# Nanobody edits against a cytochrome c oxidase assembly factor 6 homolog

The target is the cytochrome c oxidase assembly factor 6 homolog from *Mercenaria mercenaria*.

Target sequence: MQKSEEAQVSTMSAPPNKQERQKCYVARDAHFKCLEEHNDDIYKCTATLAEFEKNCPKMWVKHFERTRERLLLDKLRQQGRAASNS

Starting nanobody, numbered sequentially: QVQLVESGGGLVQPGGSLRLSCVDSRSSVSYDYANWYRQAPGKERELVAALIGPRRKYYADSVKGRFTISRDNAKNTVYLQMRDLKPEDTAVYYCNLYDYASGRSTPWGQGTQVTVSS

Computed backbone of the complex, before any changes:
Amino acid sequence: MQKSEEAQVSTMSAPPNKQERQKCYVARDAHFKCLEEHNDDIYKCTATLAEFEKNCPKMWVKHFERTRERLLLDKLRQQGRAASNS
Amino acid sequence: QVQLVESGGGLVQPGGSLRLSCVDSRSSVSYDYANWYRQAPGKERELVAALIGPRRKYYADSVKGRFTISRDNAKNTVYLQMRDLKPEDTAVYYCNLYDYASGRSTPWGQGTQVTVSS
């Protein structure tokens, strides 16, 4: 029986359940899409950032941002290797 | 069509400093992700510094603490400030800009040669 309707949303002291994870992933994907469309100009993506931070645990937000940065670096390194082979 | 031009290379003694420049030769670029690579003879072109987010910079371990990437938006110029140069920094240095939406970078320029020799 799970009746946790108290305002723990702001702190997220327990791991997110399936529905909370889905809301987080949707908000994350919307924010990263906005960033891609605006070449990471965060000032054009403040609304999607707010939803991302609202719907995801704080540690997850940092993790997703660092993962996105790591994927970019991998792509940039691959472009350097490709240039070496030409 | 964006065409970047690297400059500022030269011959310098170990411990010396150089500042490289990367200039858009035609028009203001819409891409804000700037990258510096270097390539020594017989080696792969390696990423040495990059702007990878609003306040995020990347440096290869071999240059961390000695190289600084920066951008002057008013001049449409990206810089690589190199300090405490070492012989292993000898290479041709290249810049380009990454466009996240297309997943492509601007074409490679001619590069600028940096030679660190005693």

All structures and binding effects here come from computation, not experiment.

## 1. Y58->I

Y58->I is predicted to weaken binding, so the starting design remains the incumbent. In CDR2, tyrosine lies against target L73 and hydrogen-bonds to target R77. Isoleucine keeps only the nonpolar contact, which suggests that the polar link matters.

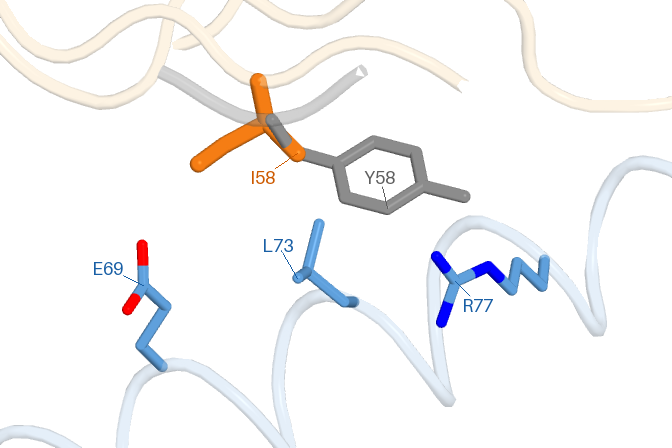
Y58->I beside target E69, L73 and R77, with the old side chain gray, the new one orange and target residues blue. Each close-up shows one of several predicted models, with close polar atoms joined by dashes; the discussion ignores those that don't recur across predictions.

## 2. D32->N

With D32->N the modelled interaction gets stronger, and this mutant becomes the incumbent. The CDR1 aspartate only grazes target N39, whereas asparagine hydrogen-bonds to its backbone and rests against target N39 and D40. Removing a negative charge beside that target aspartate may also contribute.

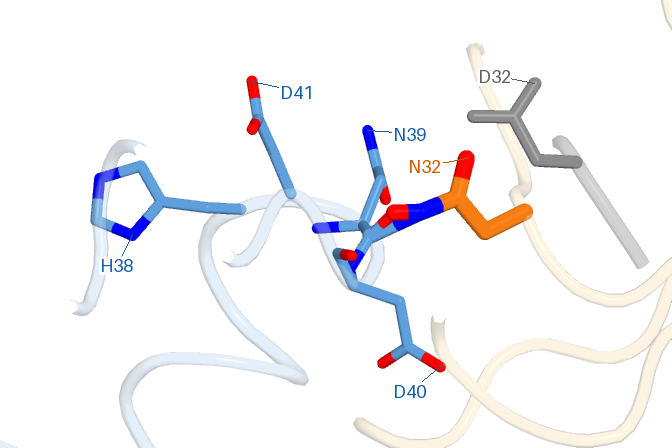
D32->N with target H38, N39, D40 and D41.

## 3. A101->R

A101->R leaves predicted binding about the same and is not kept. Arginine reaches from CDR3 to target E37, where alanine has no lasting contact, but the opposite charges form no salt bridge.

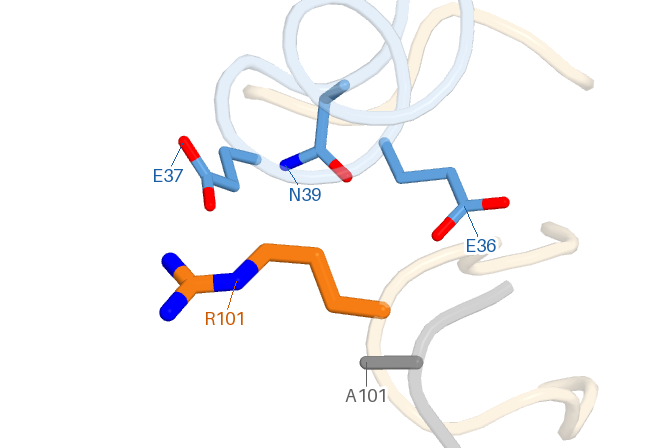
A101->R near target E36, E37 and N39.

## 4. L51->F

L51->F is expected to help and is carried forward. Both side chains at this CDR2 position merely brush target L72, so the effect is probably indirect. Binder Y58 and Y98 settle against target R77 and L76, respectively, and binder Y100 replaces Y33 in hydrogen-bonding to target D40, while binder N32 loosens its contacts.

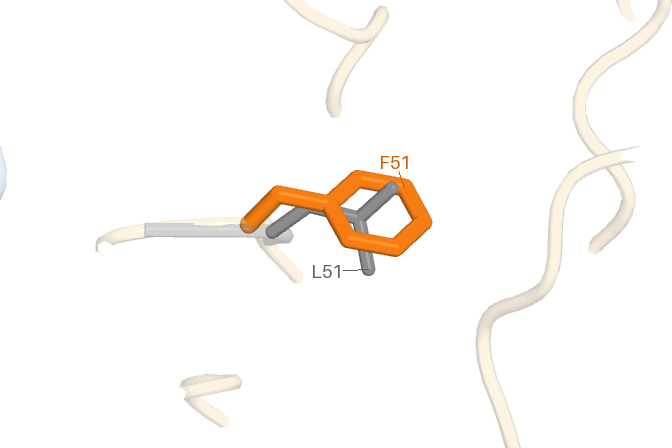
L51->F, with no target residue near enough to draw.

## 5. F51->L + D99->S + A101->R

The mutant F51->L + D99->S + A101->R is less likely to bind, by the model, and is dropped. Arginine hydrogen-bonds to the backbone of target E37, and CDR3 position 99 stays out of contact. Binder Y100 loses its hydrogen bonds to target D40 and R68. Undoing L51->F is a plausible cause, though D99->S may share the blame.

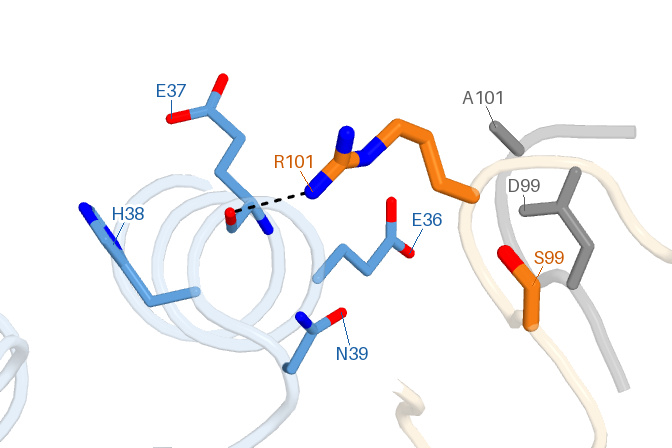
A101->R and D99->S with target E36, E37, H38 and N39.

## 6. N32->R + G53->N + P54->V

N32->R + G53->N + P54->V is expected to hurt, so the incumbent stays. Arginine adds a salt bridge to target D40, and asparagine a hydrogen bond to target E69. However, the CDR2 proline nestles against target L35, D40 and I42, of which valine retains only I42. That loss may outweigh the new polar links.

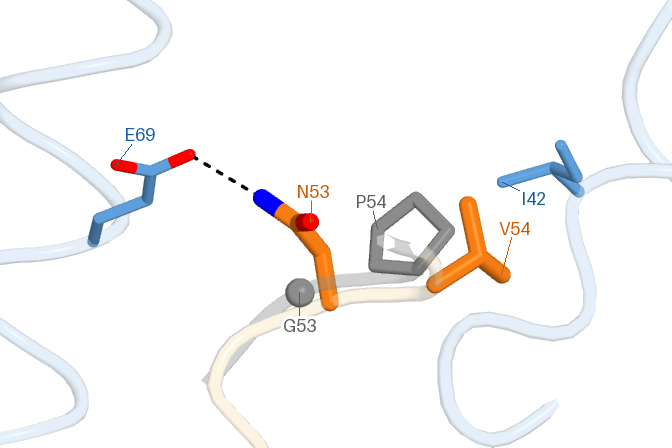
P54->V and G53->N near target I42 and E69, with the old binder overlaid on the new pose.

## 7. R56->Q

R56->Q makes little difference to the modelled interaction and is not adopted. In CDR2, glutamine still touches target E69 but gives up the salt bridge to it. It also removes a positive charge near target R66, so the two effects may cancel.

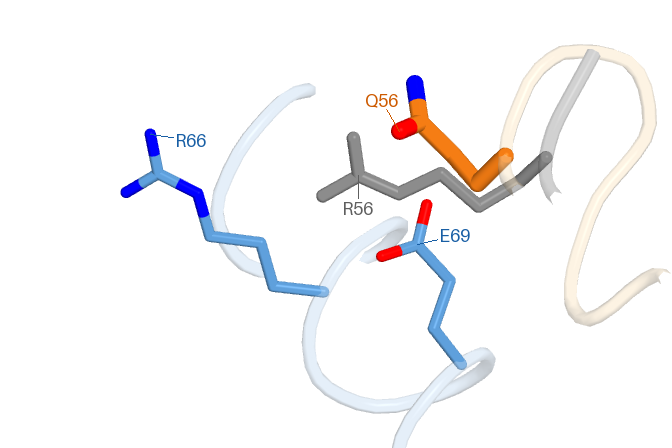
R56->Q beside target R66 and E69.

## 8. Y31->F + I52->Q + G103->P

Predicted binding holds level with Y31->F + I52->Q + G103->P, and the incumbent stands. CDR1 position 31 loses its backbone hydrogen bond to target N39. In CDR2, glutamine keeps isoleucine's contacts with target E69 and L73 and adds a hydrogen bond to the E69 backbone, perhaps compensating. CDR3 position 103 still only skims target Q79.

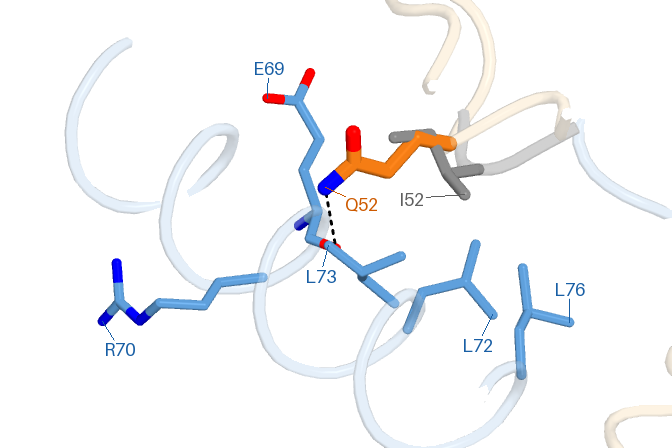
I52->Q among target E69, R70, L72, L73 and L76.

## 9. Y31->G + F51->L + P54->I

The modelled interaction gets weaker with Y31->G + F51->L + P54->I, which is discarded. Glycine loses the backbone bond to target N39, and isoleucine reduces proline's contacts to a faint touch on target I42. As in the earlier F51->L mutant, binder Y100 loses its bonds to target D40 and R68. No single edit can be held responsible.

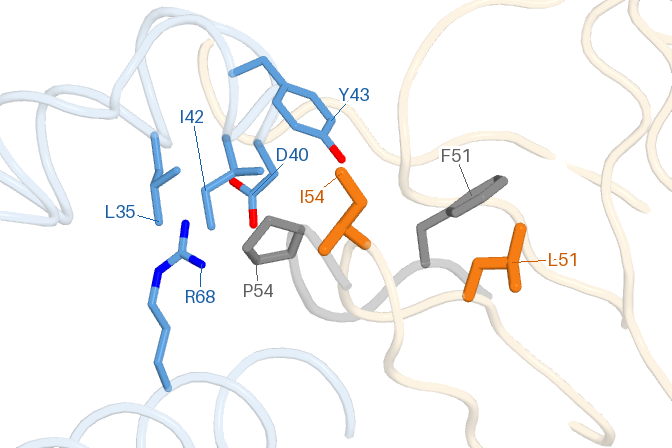
P54->I and F51->L with target L35, D40, I42, Y43 and R68.

## 10. P54->M

P54->M alone is predicted to weaken binding and is rejected. Methionine holds target I42 but lets go of L35 and D40, and binder Y100 again loses its hydrogen bonds. Proline's compact ring probably fits this patch better than a flexible chain, and it may also set the shape of CDR2.

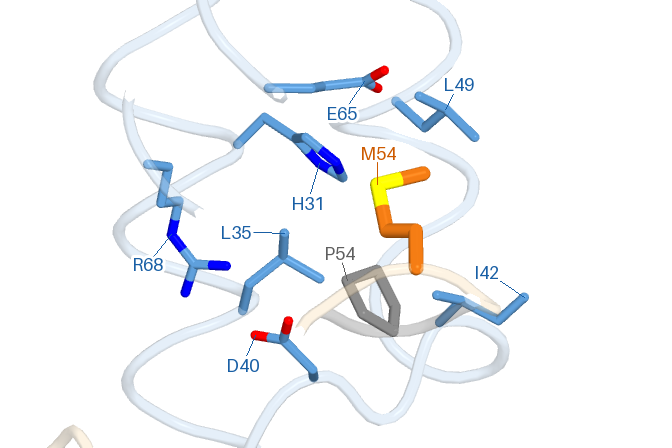
P54->M among target residues including L35, D40, I42 and R68.

## 11. S30->I + N32->S + Y33->S

The CDR1 mutant S30->I + N32->S + Y33->S is about as likely to bind as the incumbent, by the model, and is set aside. Binder I30 makes no lasting contact, while S32 leans on target N39. Shrinking binder Y33 removes its bond to the target N39 backbone and its contact with D40, but binder I52 now meets target L72. The tyrosine appears dispensable here.

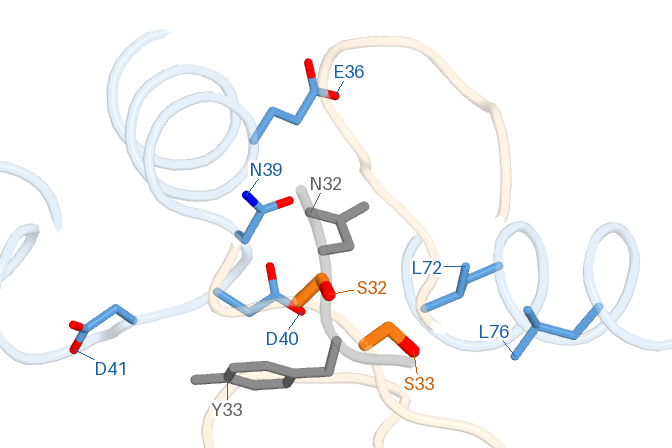
N32->S and Y33->S with target residues including N39, D40 and L72.

## 12. A50->E + P54->Y + Y100->K

A50->E + P54->Y + Y100->K is expected to hurt and goes no further. The new tyrosine keeps proline's partners and hydrogen-bonds to target H31 and E65, while the CDR2 glutamate finds no steady partner. In CDR3, lysine forfeits all contact with target E36, D40, R68 and L72. The pose shifts, and framework Y37 leaves target L76 and G80, so the local gains seem to come at a wider cost.

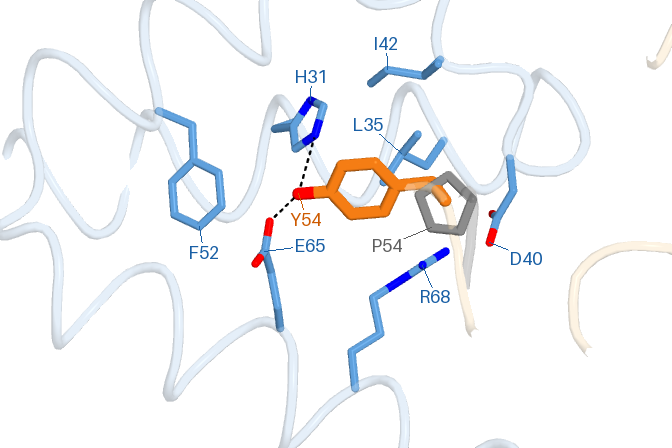
P54->Y with target residues including H31, L35, D40, I42 and E65.

## 13. Y58->D

Y58->D is predicted to be roughly neutral, leaving the incumbent in place. Aspartate still touches target L73 and replaces the hydrogen bond to target R77 with a salt bridge. Read alongside Y58->I, this suggests that a polar partner for that arginine matters more than an aromatic ring.

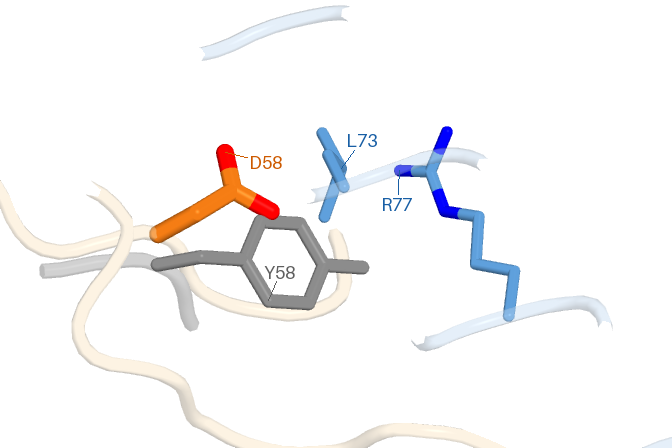
Y58->D beside target L73 and R77.

## 14. Y33->S + A101->R + G103->D

Y33->S + A101->R + G103->D is predicted to strengthen binding, and all three edits enter the incumbent. Aspartate forms a salt bridge with target K75, arginine meets target E37, and serine gives up tyrosine's contacts with target N39 and D40. Binder Y98 and S105 gain hydrogen bonds to target K75 and Q79, respectively. Firmer anchoring of CDR3 is a reasonable explanation, but no mutant isolates G103->D.

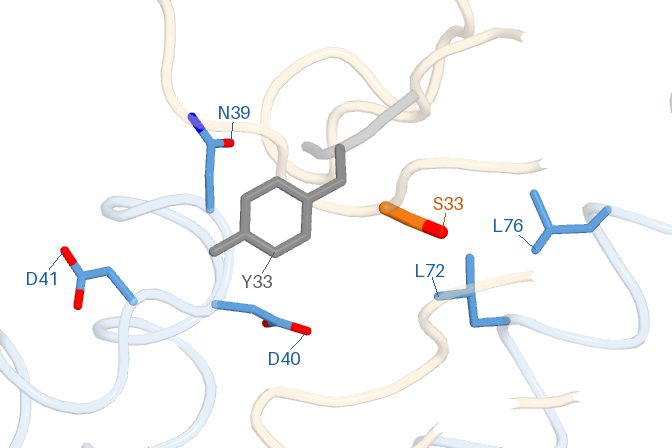
Y33->S with target N39, D40, D41, L72 and L76.

## 15. R101->S

The modelled interaction is about unchanged by R101->S, so arginine stays. Serine loses the contact with target E37 and only grazes E36. As in mutant 3, this contact seems to add little.

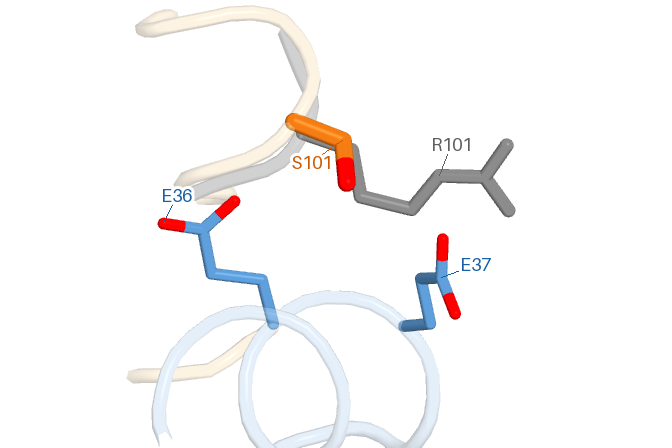
R101->S near target E36 and E37.

## 16. N35->R + A50->V + G53->S

With N35->R + A50->V + G53->S the nanobody is far less likely to bind, by the model, and the edits are dropped. CDR1 position 35 trades its contact with target L76 for a hydrogen bond to Q79. Valine takes up target L76, and serine brushes target N39 and D40. The pose moves, separating binder I52 from target E69 and binder P54 from target L35. All three edits add bulk, which may crowd the interface.

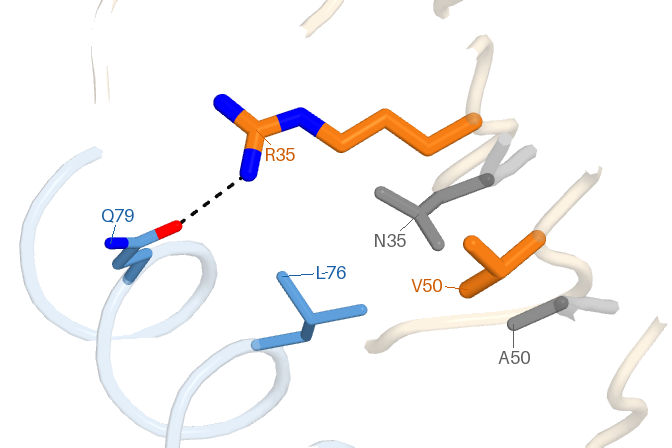
N35->R and A50->V beside target L76 and Q79.

## 17. P54->L

P54->L is expected to hurt badly and is not kept. Leucine abandons target L35, D40 and I42 for D41, and binder R56 comes away from target R66 and E69. Hydrophobicity alone apparently cannot replace proline's shape.

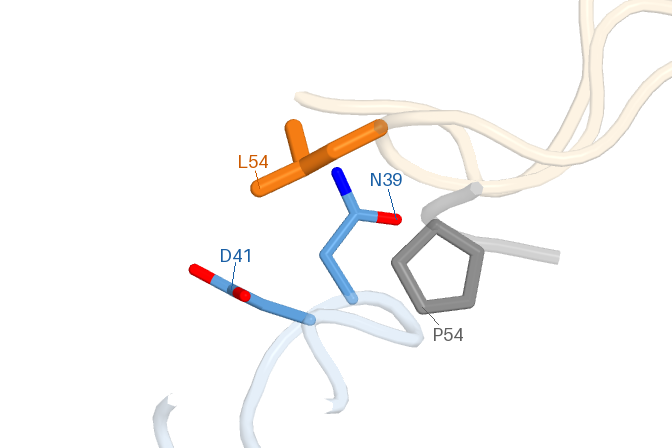
P54->L near target N39 and D41, with the old binder overlaid on the new pose.

## 18. Y98->I

Y98->I is predicted to weaken binding, so tyrosine is retained. Isoleucine touches target K75 and L76, but loses the contact with L72 and the hydrogen bond to K75. This CDR3 site probably benefits from tyrosine's reach and hydroxyl group.

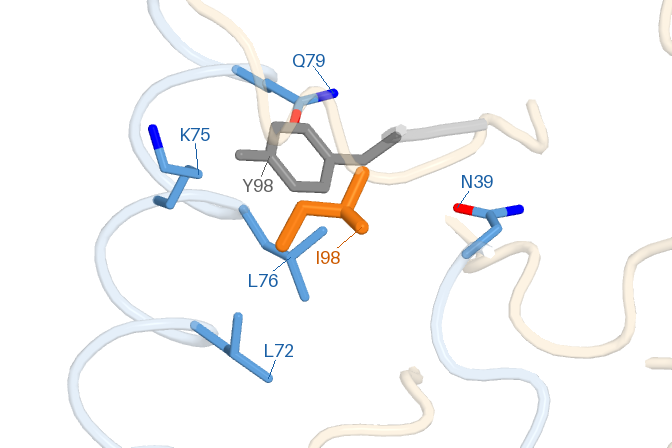
Y98->I with target N39, L72, K75, L76 and Q79.

## 19. P54->R

With P54->R the modelled interaction gets much weaker, and the incumbent stays. Arginine forms a salt bridge with target D41 but leaves the L35, D40 and I42 patch. Binder I52 and R56 also lose contact with target E69 and R66, respectively. The new charge pair seems a poor trade for a well-seated CDR2.

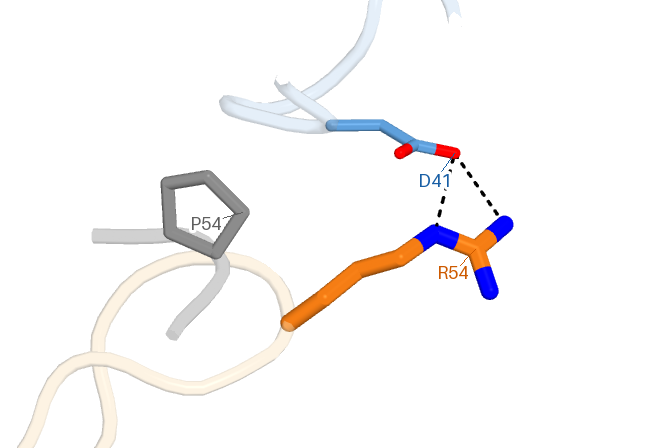
P54->R beside target D41, with the old binder overlaid on the new pose.

## Overall best design and what the predictions favor

The best design carries D32->N + Y33->S + L51->F + A101->R + G103->D. By the model, it is far more likely to bind than the starting nanobody, and its interface is predicted with confidence.

Final sequence: QVQLVESGGGLVQPGGSLRLSCVDSRSSVSYNSANWYRQAPGKERELVAAFIGPRRKYYADSVKGRFTISRDNAKNTVYLQMRDLKPEDTAVYYCNLYDYRSDRSTPWGQGTQVTVSS

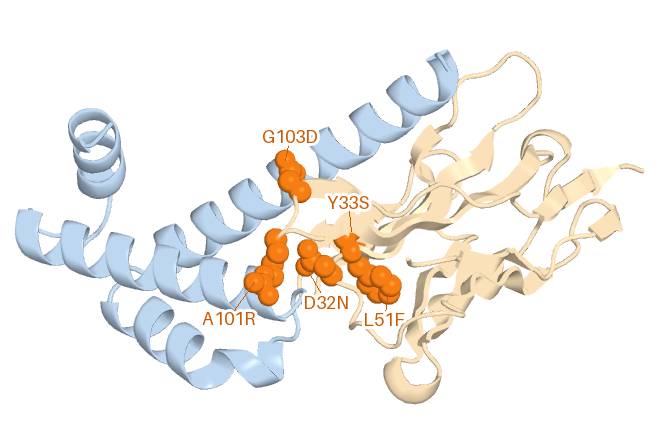
The final complex, with the target pale blue, the binder pale orange and side chains that differ from the start as orange spheres.

In CDR2, the predictions favor proline at 54 against target L35, D40 and I42, as every mutant replacing it fares worse. They also favor phenylalanine at 51, probably as indirect support, and a polar partner for target R77 at 58, either tyrosine or aspartate. In CDR1, neutral asparagine at 32 is preferred to aspartate beside target N39 and D40.

In CDR3, they favor tyrosine at 98, spanning target L72 and K75. Tyrosine at 100 and an aspartate at 103 facing target K75 also look useful, though that evidence comes from combined edits. Binder positions 56 and 101 tolerate glutamine and serine, respectively. Framework Y37, E44, R45, L47 and W108 line the target helix from L76 to S84, but are untested.

The predictions argue against replacing binder P54, putting a purely nonpolar side chain such as isoleucine at 58 or 98, or enlarging 35, 50 and 53 together. They also disfavor new hydrogen bonds or salt bridges that come at the cost of unseating CDR2 or shifting the pose.